Client: What surface of the target does this binder cover?

Consultant: The target is a PPOX class F420-dependent oxidoreductase from Actinomycetota. The 78-residue minibinder covers a largely hydrophobic helix and the neighboring strands and loops, which carry several charges.

Client: Here is the target sequence: MITDEKYARLTTYTRSGEAKTLPIWLADLGDGTCGFTTWSGSWKAKRLTNDPRVELQASDTRGHINEGSEPLTGTAIIAYDADFVRVRKAIQAKYGFEVTLIRLLVWLKTLFGGGGPSDCAIIITLQD

And the starting binder: MSEEEREILRVLAENLPGLEYLMAAIAVFLIETGDDERTRRELREVLRRYRETGDASELVRFALNMADIFADMYDGNN

Predicted structure:
Amino acid sequence: MITDEKYARLTTYTRSGEAKTLPIWLADLGDGTCGFTTWSGSWKAKRLTNDPRVELQASDTRGHINEGSEPLTGTAIIAYDADFVRVRKAIQAKYGFEVTLIRLLVWLKTLFGGGGPSDCAIIITLQD
Amino acid sequence: MSEEEREILRVLAENLPGLEYLMAAIAVFLIETGDDERTRRELREVLRRYRETGDASELVRFALNMADIFADMYDGNN
């Protein structure tokens, strides 16, 4: 199961069809879907609003594909409120203390004018 | 904490102002305690090149780039 991997490379698409890849956390949501939290103002959230297609593949923290892994395709939705909280809890359960450290990193980056705190979740339904 | 990890943090402290150092140090801690052996190995290669050249710029860039990568997993600008 891809949700047994610690990191995955996410592929999303721009309006012109260009593929953009980035490493993500990924948690099983218990209902056949998986997901992670993000900021609604991020480029990945904007791309998924326009084109919900995604690919996932097991990777290291830098997005380098793990040997023997296969790409998986699916579709994503952007979720808020209760669904965001559910995904946040799943990420916290899987990644534990690392969530605390990364929240500190995010806070530090906002002092330099970086992004914003996570406020939504990307929920992915994988195809067979 | 290993002697190599201590050396990395010292070099970062000598080359980054306080808040940027803290971001870089958190990233190094996440690399060292995580299960991504490839990235940990690359960090050691970067340290080795610093030892050979005396130039800390690659190590600083690597650590700050990793801080951005880890942060983007949670809040993401990309």
């Amino acid at each position: 199961m891809i949700t047994d991997e610690k990191y995955a490379r996410l592929t999303t698409y721009t309006r012109s069809g260009e593929a953009k890849t980035l490493p993500i956390w990924l948690a099983d949501l218990g209902d056949g879907t998986c997901g992670f939290t993000t900021w609604s103002g991020s480029w990945k959230a904007k791309r998924l609003t326009n084109d919900p297609r995604v690919e996932l593949q097991a990777s290291d923290t830098r997005g380098h594909i793990n040997e023997g892994s296969e790409p998986l395709t699916g579709t994503a939705i952007i979720a808020y409120d209760a669904d965001f909280v559910r995904v946040r809890k799943a990420i916290q359960a899987k990644y534990g203390f690392e969530v605390t450290l990364i929240r500190l990193l995010v806070w530090l980056k906002t002092l330099f004018g970086g992004g914003g705190p996570s406020d939504c979740a990307i929920i992915i339904t994988l195809q067979d | 904490m290993s002697e190599e990890e201590r050396e990395i943090l010292r070099v970062l402290a000598e080359n980054l102002p306080g808040l940027e150092y803290l971001m870089a140090a958190i990233a190094v801690f996440l690399i060292e305690t995580g299960d991504d052996e490839r990235t940990r190995r690359e960090l050691r290669e970067v340290l080795r090149r610093y030892r050979e050249t005396g130039d800390a710029s690659e190590l600083v860039r690597f650590a700050l780039n990793m801080a951005d990568i880890f942060a983007d997993m949670y809040d993401g600008n990309n």

How are variants judged?

Consultant: Each is compared with the parent, the best design so far. All structures and binding outcomes here are computed predictions, not measurements.

Client: Take R38E. Binder Arg38 forms a salt bridge with target Asp60 and rests against His64.

Consultant: Predicted binding is reduced. Glu38 only grazes target Arg62. The bridge is gone, and a negative charge near Asp60 probably suits this spot poorly.

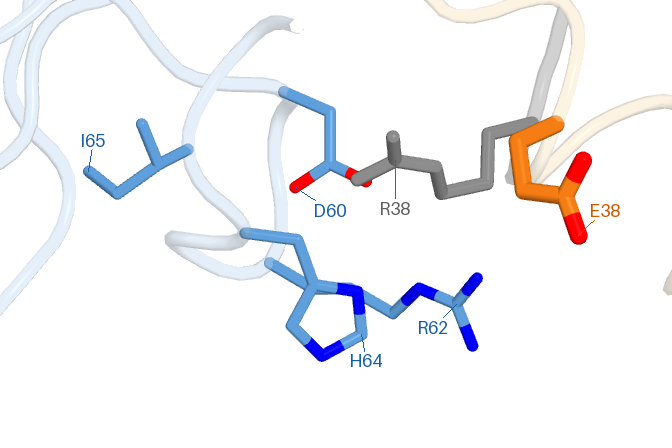
R38E near target Asp60, Arg62 and His64, with the old side chain gray, the new one orange and target residues blue. Throughout, dashed lines are the polar contacts of just the one model drawn; the discussion ignores those that don't recur across predictions.

Client: What about I26A with E42L? Binder Ile26 touches target Leu101, Leu104 and Leu105, while Glu42 meets target Arg62.

Consultant: This variant ranks far worse, and it cannot be placed reliably on the target. Lost hydrophobic bulk or a lost charge beside Arg62 could each be responsible.

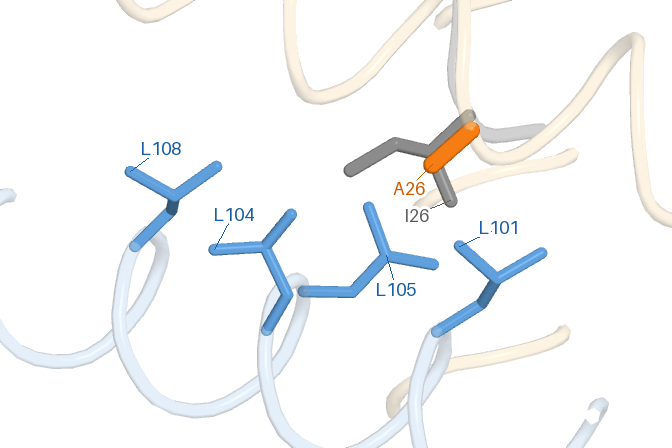
I26A with target Leu101, Leu104, Leu105 and Leu108.

Client: And F62W with N77H? Binder Phe62 brushes target Arg62; Asn77 contacts target Trp39 and shares a backbone hydrogen bond with Trp43.

Consultant: Predicted binding is improved, so both carry forward. His77 lies against target Trp39, Gly115 and Gly116, bonding to the Gly116 backbone, while Trp62 has no consistent partner. The loop contacts may help, but neither mutation is isolated here.

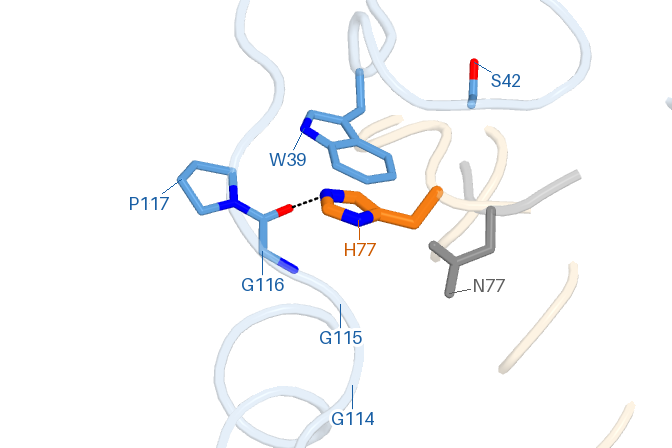
N77H with target Trp39, Gly115 and Gly116.

Client: How does Y74F fare? Binder Tyr74 sits among target Trp25, Val99, Ile102 and Arg103, its backbone bonded to Thr37.

Consultant: It ranks lower. Phe74 keeps Ile102 and Arg103 but trades the others for target Val106 and Ser118. The hydroxyl may help seat the ring, and indirectly the backbone.

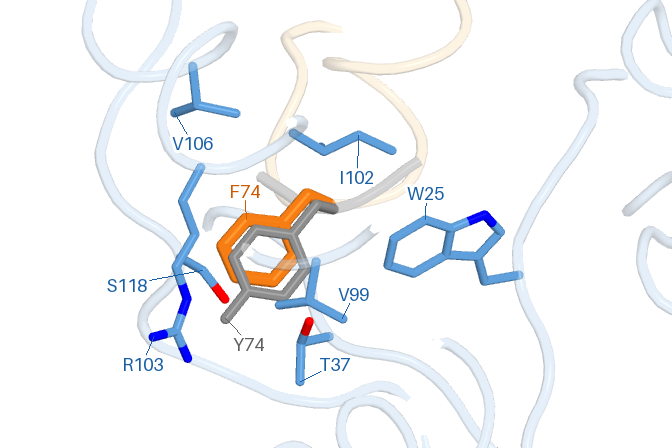
Y74F with target Trp25, Thr37, Ile102 and Arg103.

Client: Consider D36N. Binder Asp36, in a loop, hydrogen-bonds to target Thr61 and lies near the like charge of Asp60.

Consultant: Predicted binding is sharply reduced. Asn36 makes only glancing contact with target Tyr7, Asp60 and Thr61, and binder Arg38 loses its bonds to the target backbone. That network apparently outweighs any charge repulsion.

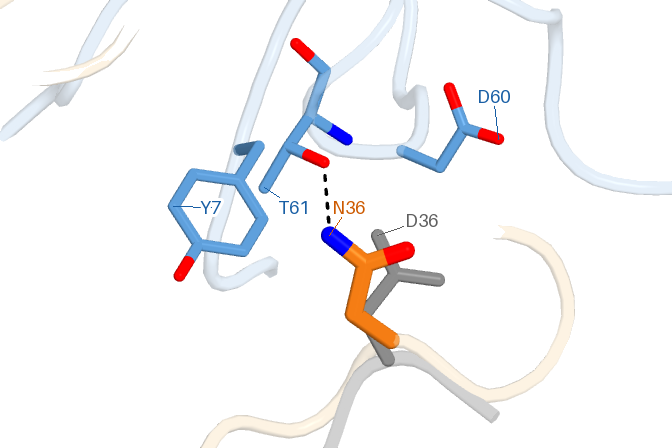
D36N with target Tyr7, Asp60 and Thr61.

Client: What of L30G with G76V? Binder Leu30 contacts target Glu98, Leu101 and Ile102, and the Gly76 backbone bonds to target Thr38.

Consultant: The pair is computed to be strongly unfavorable, with no dependable binding arrangement. Glycine removes a hydrophobic contact and may weaken the helix, while valine may crowd the loop; their effects cannot be separated.

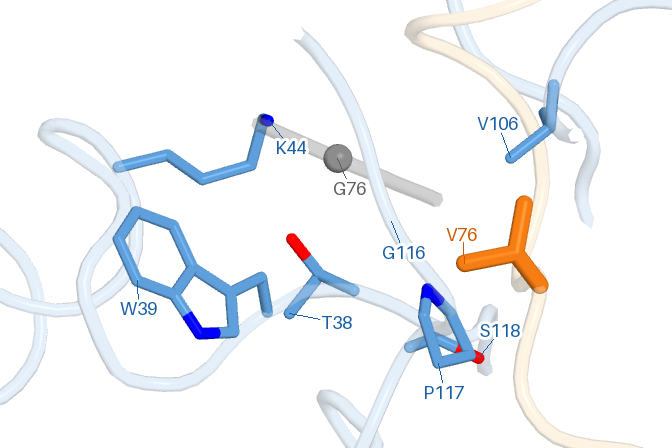
G76V laid onto the parent's pose, with target Thr38, Trp39 and Lys44.

Client: And M66T? Met66, on the binder's fourth helix, leans on target Thr61 and Arg62.

Consultant: This variant ranks higher and becomes the parent. Thr66 hydrogen-bonds to Arg62, which also gains contacts with binder Asn65 and Ile69. A small polar side chain plausibly accommodates the arginine better.

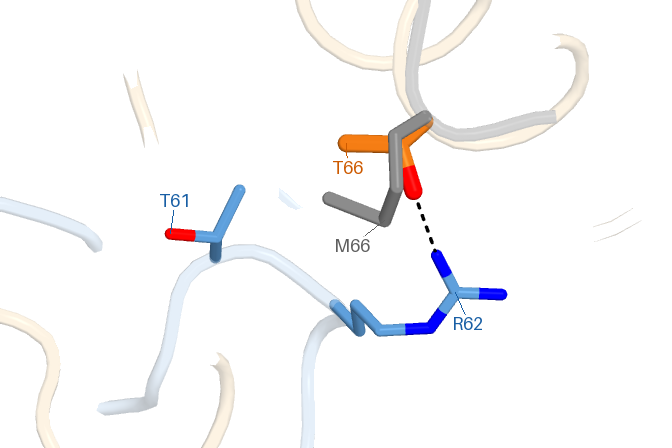
M66T with target Thr61 and Arg62.

Client: What happens with the reversion W62F? Binder Trp62 now lies against target Arg62.

Consultant: It ranks worse, so tryptophan stays. Phe62 still touches Arg62, but binder Asn65 loses its bond to that arginine. The larger ring may support the surrounding contacts in this parent.

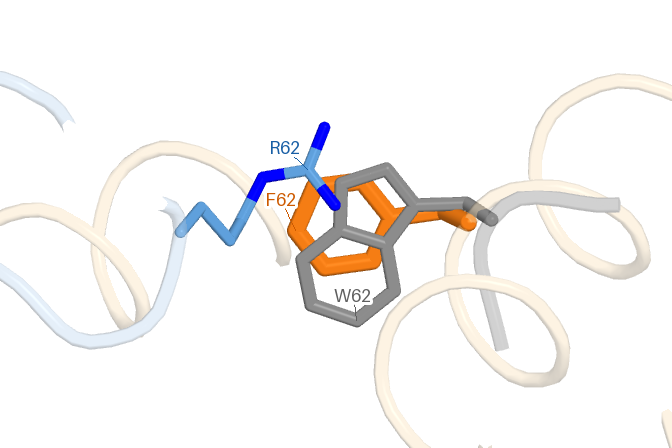
W62F with target Arg62.

Client: How about D35E? Binder Asp35, in a loop, just reaches target Lys6.

Consultant: Predicted binding is essentially unchanged, and the parent stays. Glu35 finds no lasting contact, suggesting this position contributes little here.

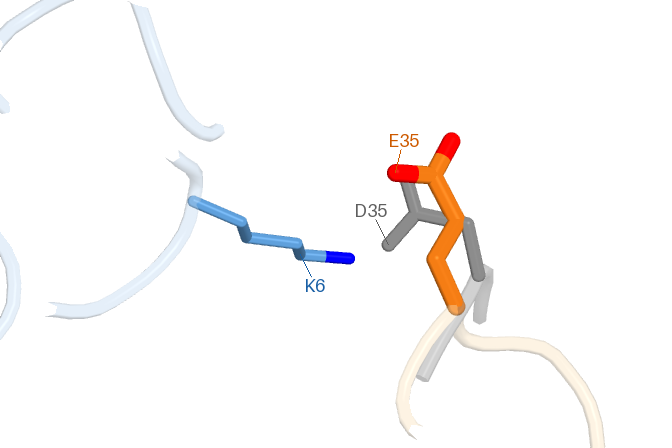
D35E with target Lys6.

Client: Take M73P. Binder Met73 nestles against target Tyr7, Pro23, Ile24 and Trp25.

Consultant: It ranks far lower. The binder shifts, and Pro73 only skims target Leu22, Pro23, Lys44 and Lys109. Proline probably distorts the fourth helix as well as removing methionine's reach.

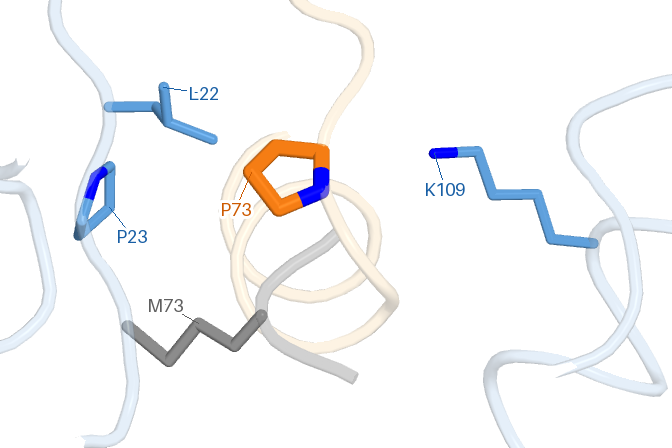
M73P, with the parent laid onto the new pose, near target Leu22, Pro23 and Lys109.

Client: And H77Y? Binder His77 touches target Trp39, Gly115, Gly116 and Pro117.

Consultant: The variant ranks about level, so histidine remains. Tyr77 meets target Trp39, Gly114 and Gly115, with a backbone bond to Trp43. Either ring seems acceptable beside this glycine-rich loop.

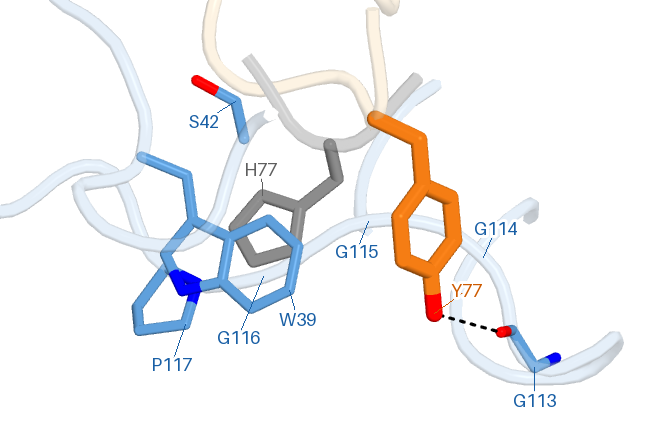
H77Y with target Trp39 and the loop from Gly113 to Pro117.

Client: What does M73A do? That is again the binder methionine against target Tyr7 and Pro23 through Trp25.

Consultant: Predicted binding is greatly reduced. Ala73 retains Ile24 and Trp25 but loses Tyr7 and Pro23. Since alanine suits helices, the likely cause is the missing side-chain bulk.

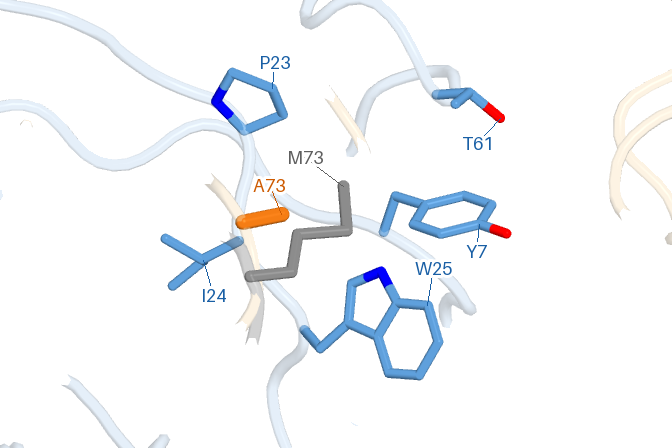
M73A with target Tyr7, Pro23, Ile24 and Trp25.

Client: Consider F70L. Binder Phe70 spans target Thr61 and Ile102.

Consultant: It is computed to be unfavorable. Leu70 has the same partners, so the contacts offer no clear explanation. The ring may fill the space better.

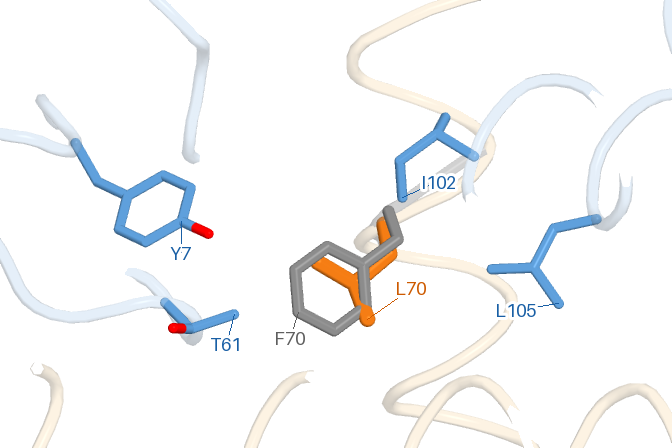
F70L with target Thr61 and Ile102.

Client: What about A67Y? Binder Ala67 sits against target Leu105.

Consultant: Predicted binding is about unchanged, and alanine is kept. Tyr67 adds target Ile102, but binder Met23 loses target Leu105 and Leu108. Gains and losses may cancel.

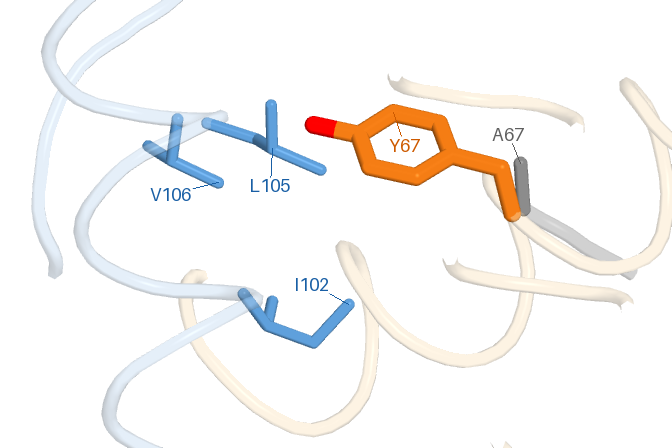
A67Y with target Ile102, Leu105 and Val106.

Client: And M23V? Met23, on the binder's second helix, contacts target Leu105, Leu108, Lys109 and Phe112.

Consultant: It ranks better and is carried forward. Val23 keeps all but Phe112, and binder His77 gains a bond to the backbone of target Pro117. A compact side chain may fit with less loss of flexibility, though the contacts don't settle why.

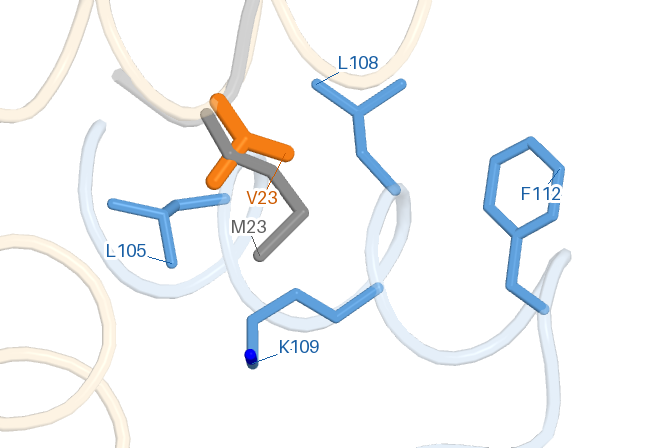
M23V with target Leu105, Leu108, Lys109 and Phe112.

Client: How does Y74F fare with D75N? Binder Tyr74 touches target Trp25, Ile102, Arg103 and Val106, with its backbone bonded to Thr37. Binder Asp75 touches target Val106 and bonds to the Gly116 backbone.

Consultant: Together they rank far worse. Phe74 loses the Thr37 bond, Asn75 stays bonded to Gly116, and both touch target Ser118. Salt bridges to target Lys6 and Lys44 disappear elsewhere. Y74F alone is unfavorable in an earlier parent; removing the charge may add to that, but D75N is never isolated.

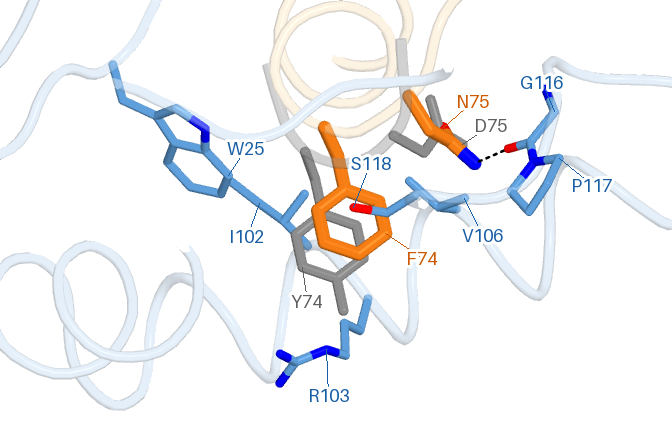
Y74F and D75N with target Trp25, Val106, Gly116 and Ser118.

Client: Which design is best overall?

Consultant: The one carrying M23V, F62W, M66T and N77H. It ranks far better than the start, with a confidently predicted interface. Its sequence is: MSEEEREILRVLAENLPGLEYLVAAIAVFLIETGDDERTRRELREVLRRYRETGDASELVRWALNTADIFADMYDGHN

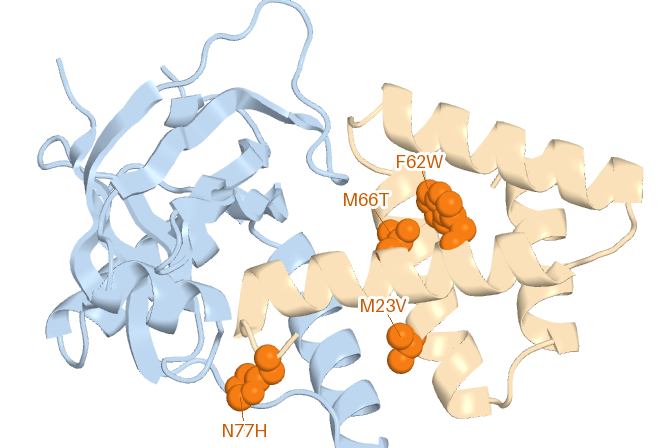
The final complex, target pale blue and binder pale orange, with side chains that differ from the start as orange spheres.

Client: So what does this target want from a binder?

Consultant: The predictions favor hydrophobic side chains along the target helix, supplied by binder Val23, Ile26, Leu30 and Phe70, although Ile26 and Leu30 are only changed in pairs with other mutations. They also favor a long side chain at binder position 73, reaching target Tyr7 and Pro23, and tyrosine at 74.

Around target Asp60, Thr61 and Arg62, they favor polar partners: binder Asp36, Arg38 and Thr66, with Trp62 alongside. Histidine and tyrosine do about equally well at binder position 77, and positions 35 and 67 tolerate the mutations tried.

In the binder, the predictions argue against neutralizing Asp36, reversing the charge of Arg38, replacing Met73 with alanine or proline, swapping Phe70 for leucine, and removing the Tyr74 hydroxyl.